Let's begin with a nanobody and its target, a Gcp-like domain-containing protein from Candidatus Levybacteria.

Here is the target: MVRLTIDTTDSAQVMVGLCIDEKEDKIVQDVERGNSQKVLLLIDTLLKQNRLHPTEIDEVEVNSGPGSFTGIKVGVSLANALGFALNVPVNGGISAKPKYE

And here is the starting nanobody: EVQLVESGGGLVQPGGSLRLSCTTSTSISDSSFFGWYRQAPGKQRELVASIFLPENIYYADSMKGRFTISRDNARNTVFLEMNNLTTEDTAVYYCNALLLLPGGMAGAYWGQGTQVTVSS

In silico complex, binder last:
């Protein structure tokens, strides 16, 4: 079981994580302005560190909020796109919904 | 608004070769994800090959050595070269993509598919 986690709700940082069975690994990076390209590069780095390909991801979890409006949109859009492209659940369902408050 | 169009399918004899193309209506980049999937009648859609970033290429075990995924970002196109085809390769082949969108967003899209039929 490989779970990818994404949290872009903080306007000053991005977090991506992998939970492989019960083992966890993550990257937190300070950013001035996060976007899907930056998040994808971190995901790729994290997958390579764990010798995994993106297609080995079994599920995606994303922090839907509350938090930065722009950050939530970036993270949720990327998580939903990954879930759709990889055909895996996002937050336990078809897609995540942003929670702006 | 974004469209993926597959082409290159058709009827081929066992042992033959086909080259599938998937063209996007928008620019693609090295940070994009592309995948080729297939679905035979009565079976679940299965991954054939994928490419993420220039160096992160995956093939399903049964396709290794026979299929090659590649991309041409300048032409917004991803290819699947299929060699040594057998009747077990008969399926509708779909491309999908995760593309970078304005505003730092991302989207994912599927094509409508192209039929590959391997028959004597």

We number each chain sequentially, without an antibody scheme. Every structure and binding effect here, however plausible, is computed rather than measured.

The nanobody lies across a mostly helical surface. In CDR1, Phe33 touches target Thr55, Ala85 and Leu86. CDR2 covers target Leu40, Leu41, Asp44 and His53, while CDR3 reaches target Ser36 and the stretch from Lys73 to Ala85. All changes are to the binder.

## Trial 1: position 106

It would seem that p.Ala106Gln leaves predicted affinity far lower. The alanine rests against target Leu78, its backbone hydrogen-bonded to target Ser77. The variant cannot be placed reliably, perhaps because glutamine needs more room. The starting design remains the running best.

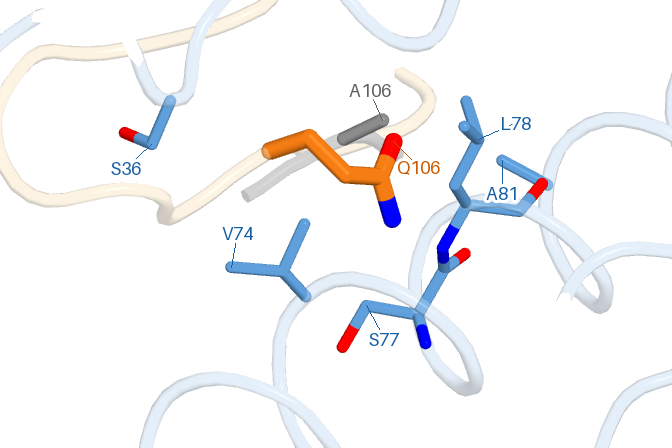
Here is p.Ala106Gln near target Ser77 and Leu78, with the old side chain gray, the new one orange and target residues blue. Throughout, dashed lines are the polar contacts of just the one model drawn; some don't hold up in repeat predictions, and the text doesn't count them.

## Trial 2: position 53

The change p.Leu53Gly yields a binder predicted to grip much less firmly than the running best. Leucine lies against target Leu41 and Asp44. Glycine has no side chain to cover them, which may explain why no dependable pose emerges.

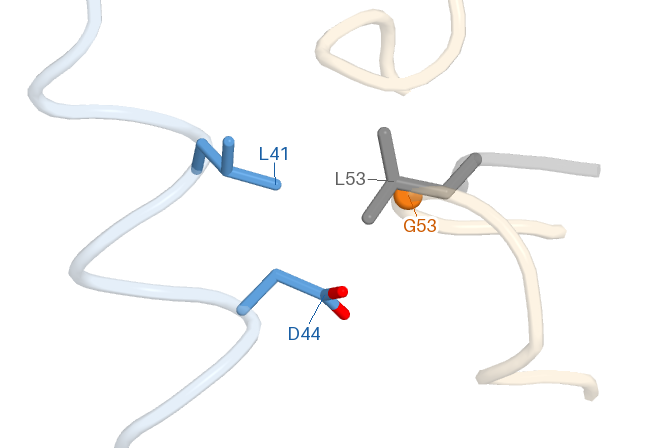
We see p.Leu53Gly beside target Leu41 and Asp44.

## Trial 3: positions 52 and 108

With p.Phe52Leu and p.Ala108Leu, modelled affinity is seemingly far below the running best's. Phe52 covers target Leu40, Asp44 and Pro54; Ala108 nestles against target Ala81, Phe84 and Ala85. One side chain shrinks, the other grows, and the pose becomes uncertain. Either could be responsible.

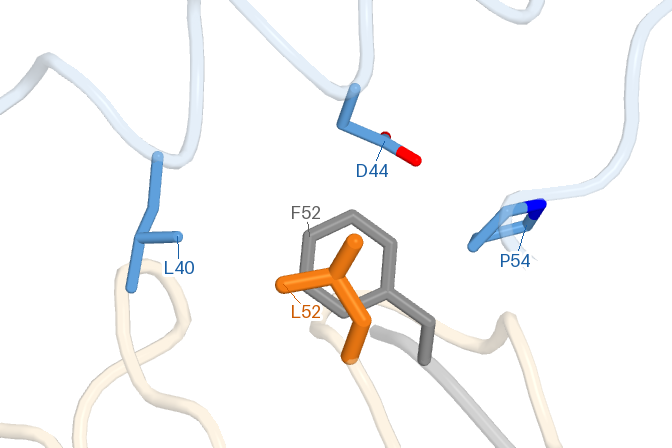
This is p.Phe52Leu among target Leu40, Asp44 and Pro54.

## Trial 4: positions 33, 50 and 104

Together, p.Phe33Tyr, p.Ser50Asp and p.Gly104Asp keep predicted affinity about level with the running best. Tyr33 retains target Ala85 and Leu86 but leaves Thr55, which position 50 still only grazes. Asp104 meets target Asn35 and keeps backbone bonding to Ser36, though not backbone to backbone. Binder Tyr37 loses its hydrogen bond to target Ala85. Gains and losses may cancel, and nothing is carried forward.

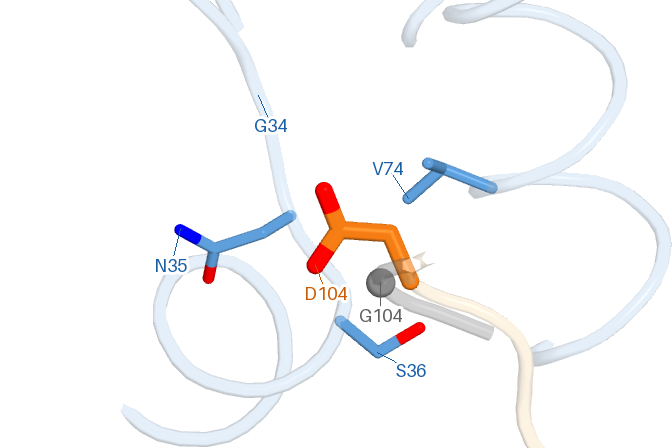
Here p.Gly104Asp sits by target Asn35 and Ser36.

## Trial 5: position 98

Binding under p.Leu98Phe is predicted to be severely impaired. Leucine fits among target Leu78, Ala81 and Leu82; the ring trades Leu82 for Leu40. Binder Asn96 and Gly104 lose hydrogen bonds to the target backbone at Ala85 and Ser36, suggesting that the bulk displaces CDR3.

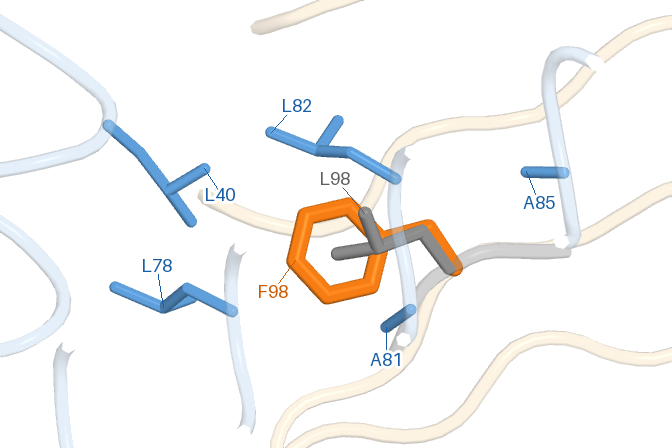
We see p.Leu98Phe among target Leu40, Leu78, Ala81 and Leu82.

## Trial 6: positions 33 and 52

Due to p.Phe33Trp and p.Phe52Met, the modelled interaction is badly undermined. Tryptophan abandons target Thr55, Ala85 and Leu86 for Leu40, Leu47 and Pro54, partly Phe52's old territory, while methionine keeps only target Asp44. Despite new contacts elsewhere, binder Tyr37 and Asn96 lose their bonds to target Ala85, plausibly a costly exchange.

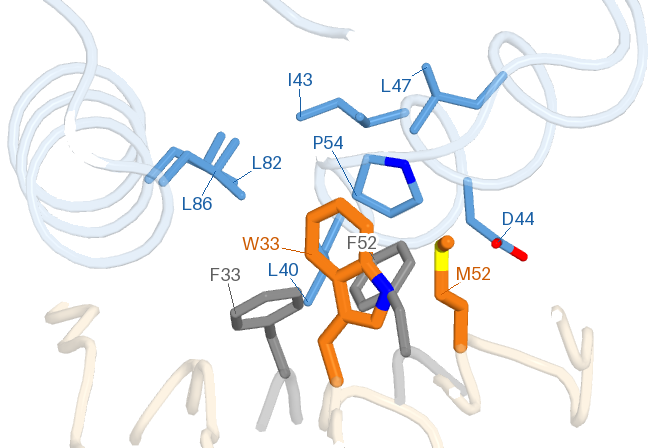
These are p.Phe33Trp and p.Phe52Met near target Leu40, Asp44, Pro54 and Leu86.

## Trial 7: positions 50, 53 and 100

It would seem that p.Ser50Gln, p.Leu53Asn and p.Leu100Ile leave predicted affinity lower. Gln50 makes fuller contact with target Thr55, and Ile100 retains target Ser36 and Gln37. Polar Asn53 loses target Leu41 and only brushes Asp44, making it the likeliest, though unproven, cause.

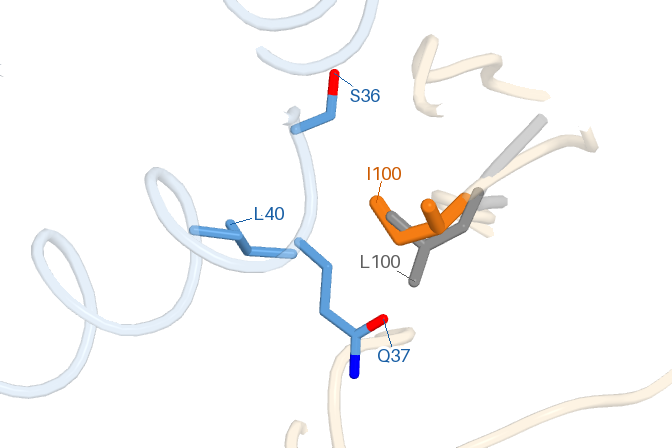
Here p.Leu100Ile lies beside target Ser36 and Gln37.

## Trial 8: positions 33, 98 and 108

Combining p.Phe33Asn, p.Leu98Ile and p.Ala108Ser yields a binder expected to grip far less firmly than the running best, with no trustworthy pose. All the original residues touch the nonpolar patch around target Ala81 to Leu86. Added polarity and altered branching could each suit it poorly.

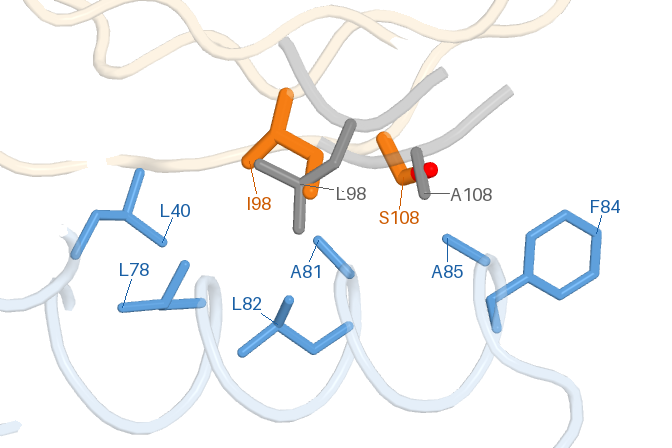
We see p.Leu98Ile and p.Ala108Ser near target Leu78, Ala81 and Phe84.

## Trial 9: positions 53, 58 and 106

Seemingly, the variant with p.Leu53Tyr, p.Tyr58Ser and p.Ala106Ser has much lower computed affinity than the running best. The original residues meet target Leu41, His53 and Leu78, respectively. With the new pose unresolved, we cannot apportion the loss.

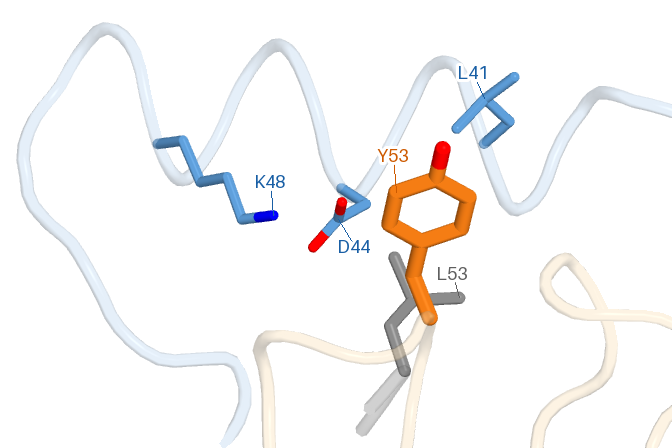
This is p.Leu53Tyr near target Leu41, Asp44 and Lys48.

## Trial 10: position 33

With the running best as baseline, p.Phe33Leu raises predicted affinity. Leucine keeps target Leu86 and exchanges Thr55 and Ala85 for Pro54. Binder Asn56 gains packing and a backbone hydrogen bond with target His53, so the smaller hydrophobic side chain may let CDR2 settle closer. This becomes the running best.

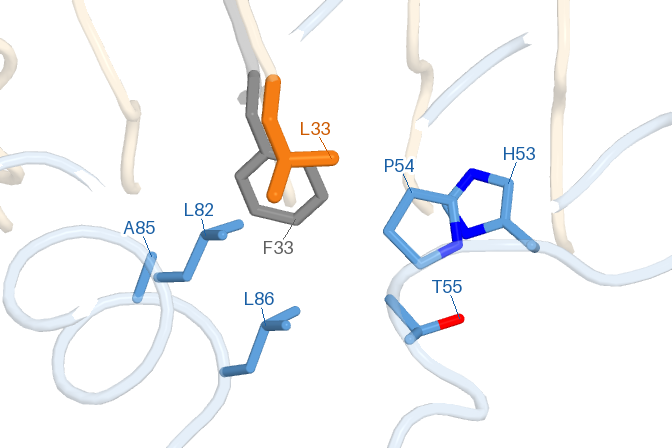
Here p.Phe33Leu sits among target Pro54, Thr55, Ala85 and Leu86.

## Trial 11: positions 33 and 98

Binding under p.Leu33Met and p.Leu98Asn is predicted to be greatly impaired, and no convincing pose appears. Leu33 touches target Pro54 and Leu86; Leu98 now touches target Leu40, Leu78, Ala81 and Leu82. Burying an amide there is probably expensive, though methionine may contribute.

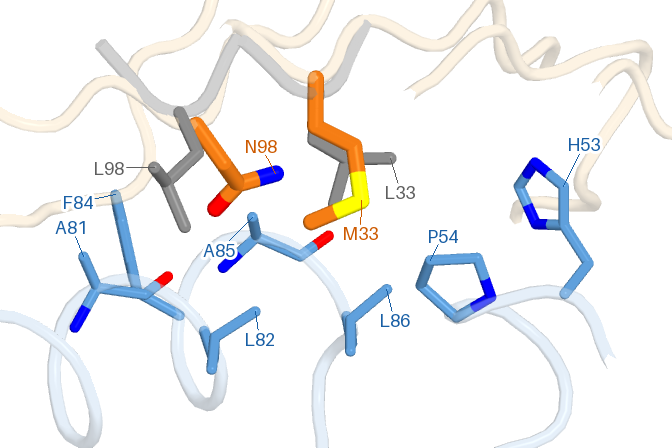
Laid onto the earlier design's pose, p.Leu33Met and p.Leu98Asn appear near target Pro54, Leu82 and Leu86.

## Trial 12: position 53

Due to p.Leu53Tyr, this time alone, the modelled interaction is undermined. Tyrosine touches target Leu41 and Asp44 just as leucine does, so the contacts don't explain the decline.

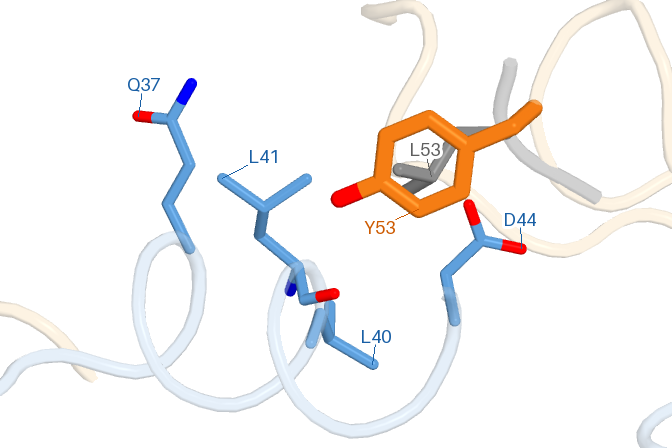
We see p.Leu53Tyr against target Leu41 and Asp44.

## Trial 13: positions 57 and 103

It would seem that p.Ile57Tyr and p.Gly103Ile leave predicted affinity about where it was. Before and after, these positions merely skim target His53 and Val74, respectively. Binder Phe52 adds target Ile43, Leu47 and His53 without evident benefit. Neither change is kept.

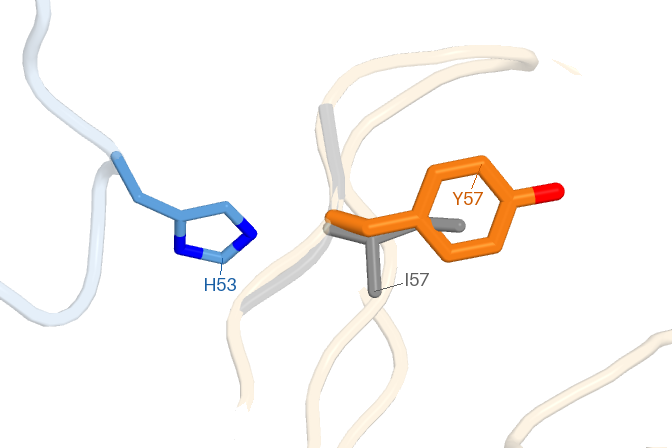
This is p.Ile57Tyr beside target His53.

## Trial 14: positions 33 and 56

The pair p.Leu33Tyr and p.Asn56Asp yields a binder predicted to grip much less firmly than the running best. Tyr33 swaps target Pro54 for Ala85. Asp56 forms a salt bridge with target Lys48, but approaches the like-charged Asp44 and forfeits asparagine's hydrogen bonds to target Leu52 and His53. Those losses may matter, though neither change is isolated.

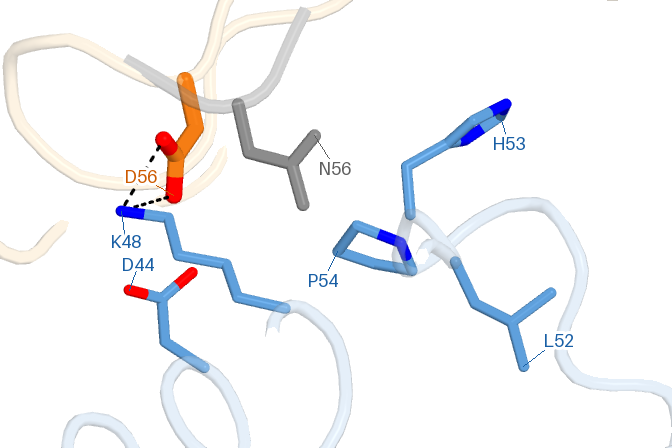
Here p.Asn56Asp sits among target Asp44, Lys48, Leu52 and His53.

## Trial 15: position 108

Seemingly, the p.Ala108Ile variant's computed affinity is far below the running best's. Alanine fits against target Ala81, Phe84 and Ala85, whereas the isoleucine variant finds no reliable placement. Hydrophobicity apparently cannot compensate for excess size here.

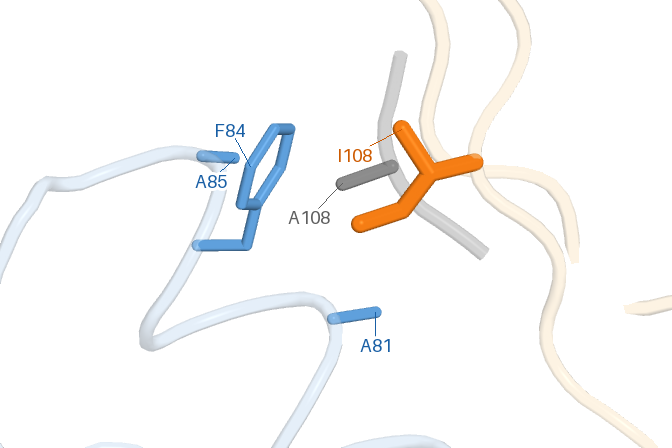
We see p.Ala108Ile by target Ala81, Phe84 and Ala85.

## Trial 16: positions 55 and 58

Against the running best, p.Glu55Asp and p.Tyr58Lys raise predicted affinity. Glu55 has no lasting contact, but Asp55 forms a salt bridge with target Lys48, despite lying near Asp44. Lys58 preserves tyrosine's contact with target His53, and binder Phe52 again spreads onto target Ile43, Leu47 and His53. Unlike in trial 14, the bridge comes with Asn56 retained, which may help. Both changes enter the running best.

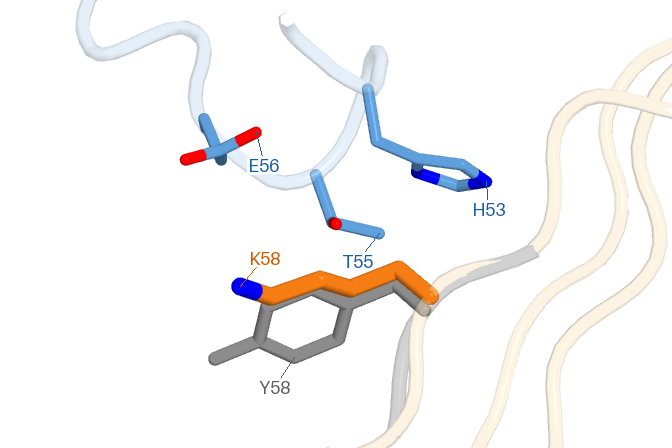
This is p.Tyr58Lys near target His53, Thr55 and Glu56.

## Trial 17: positions 54, 100 and 103

Binding under p.Pro54Tyr, p.Leu100Ile and p.Gly103Asp is predicted to be improved. Ile100 keeps target Ser36 and trades Gln37 for the nonpolar Leu40, while Tyr54 and Asp103 make no persistent contact. Binder Asn56 gains a hydrogen bond to target Asp44 and touches Lys48, and binder Lys58 forms a salt bridge with target Glu56. These gains may outweigh Gly104's lost backbone-to-backbone bond with target Ser36. All three changes join the running best, with credit shared.

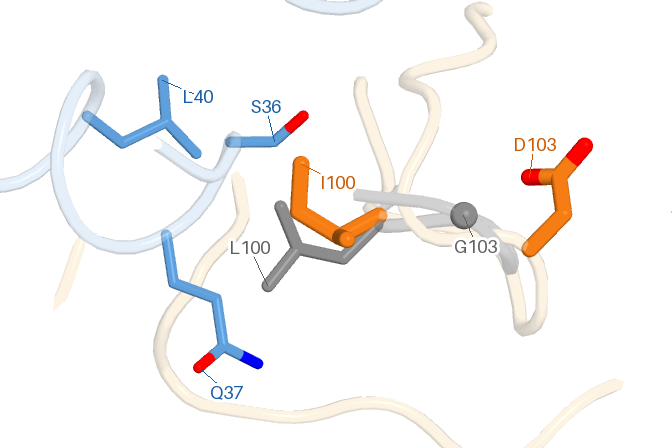
Here are p.Leu100Ile and p.Gly103Asp, with target Ser36, Gln37 and Leu40.

## Trial 18: position 108

Due to p.Ala108Val, the modelled interaction is undermined. Valine retains target Ala81, Phe84 and Ala85, but binder Asn96, Leu98 and Trp110 lose their holds on target Ala85, Leu78 and Phe84, respectively. Even modest extra bulk seems to prop the surfaces apart, so alanine stays.

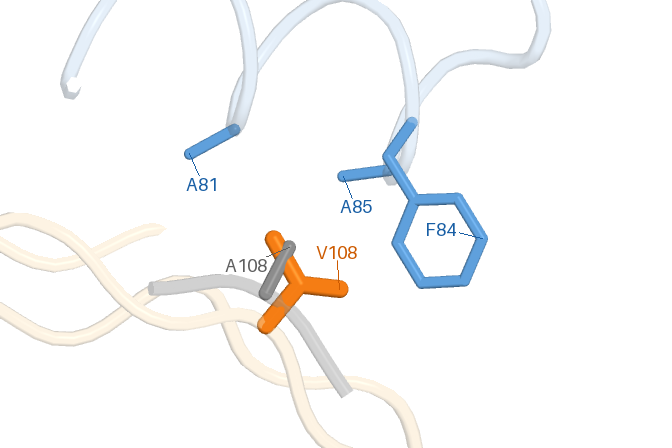
We see p.Ala108Val against target Ala81, Phe84 and Ala85.

## What this target wants

The overall best comes from trial 17 and is predicted to bind far better than the start. It carries p.Phe33Leu, p.Pro54Tyr, p.Glu55Asp, p.Tyr58Lys, p.Leu100Ile and p.Gly103Asp.

Its sequence is: EVQLVESGGGLVQPGGSLRLSCTTSTSISDSSLFGWYRQAPGKQRELVASIFLYDNIKYADSMKGRFTISRDNARNTVFLEMNNLTTEDTAVYYCNALLILPDGMAGAYWGQGTQVTVSS

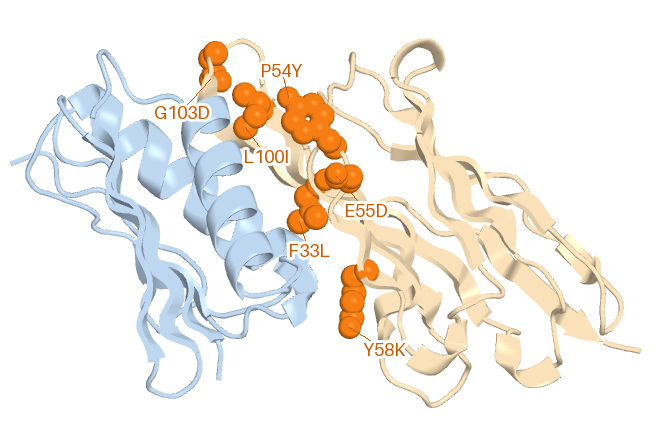
The whole final complex shows the target in pale blue, the binder in pale orange and side chains differing from the start as orange spheres.

The predictions favor closely fitted hydrophobic side chains: binder Leu33 against target Pro54 and Leu86, Leu53 against target Leu41, and Leu98 among target Leu78, Ala81 and Leu82. Binder Phe52 covers a broad neighboring patch, though it is never changed alone. Binder positions 106 and 108, close against the helix spanning target Ser77 to Ala85, favor alanine.

Around this core, the favored design has binder Asn56 hydrogen-bonding to target Asp44, Leu52 and His53, and binder Asn96 to target Ala85. Binder Asp55 and Lys58 complement target Lys48 and Glu56, although their individual contributions are unknown.

The predictions argue against enlarging binder positions 98, 106 or 108, stripping the side chain from 53 and, more tentatively, putting polar groups on the hydrophobic patches or trading Asn56's hydrogen bonds for a charge.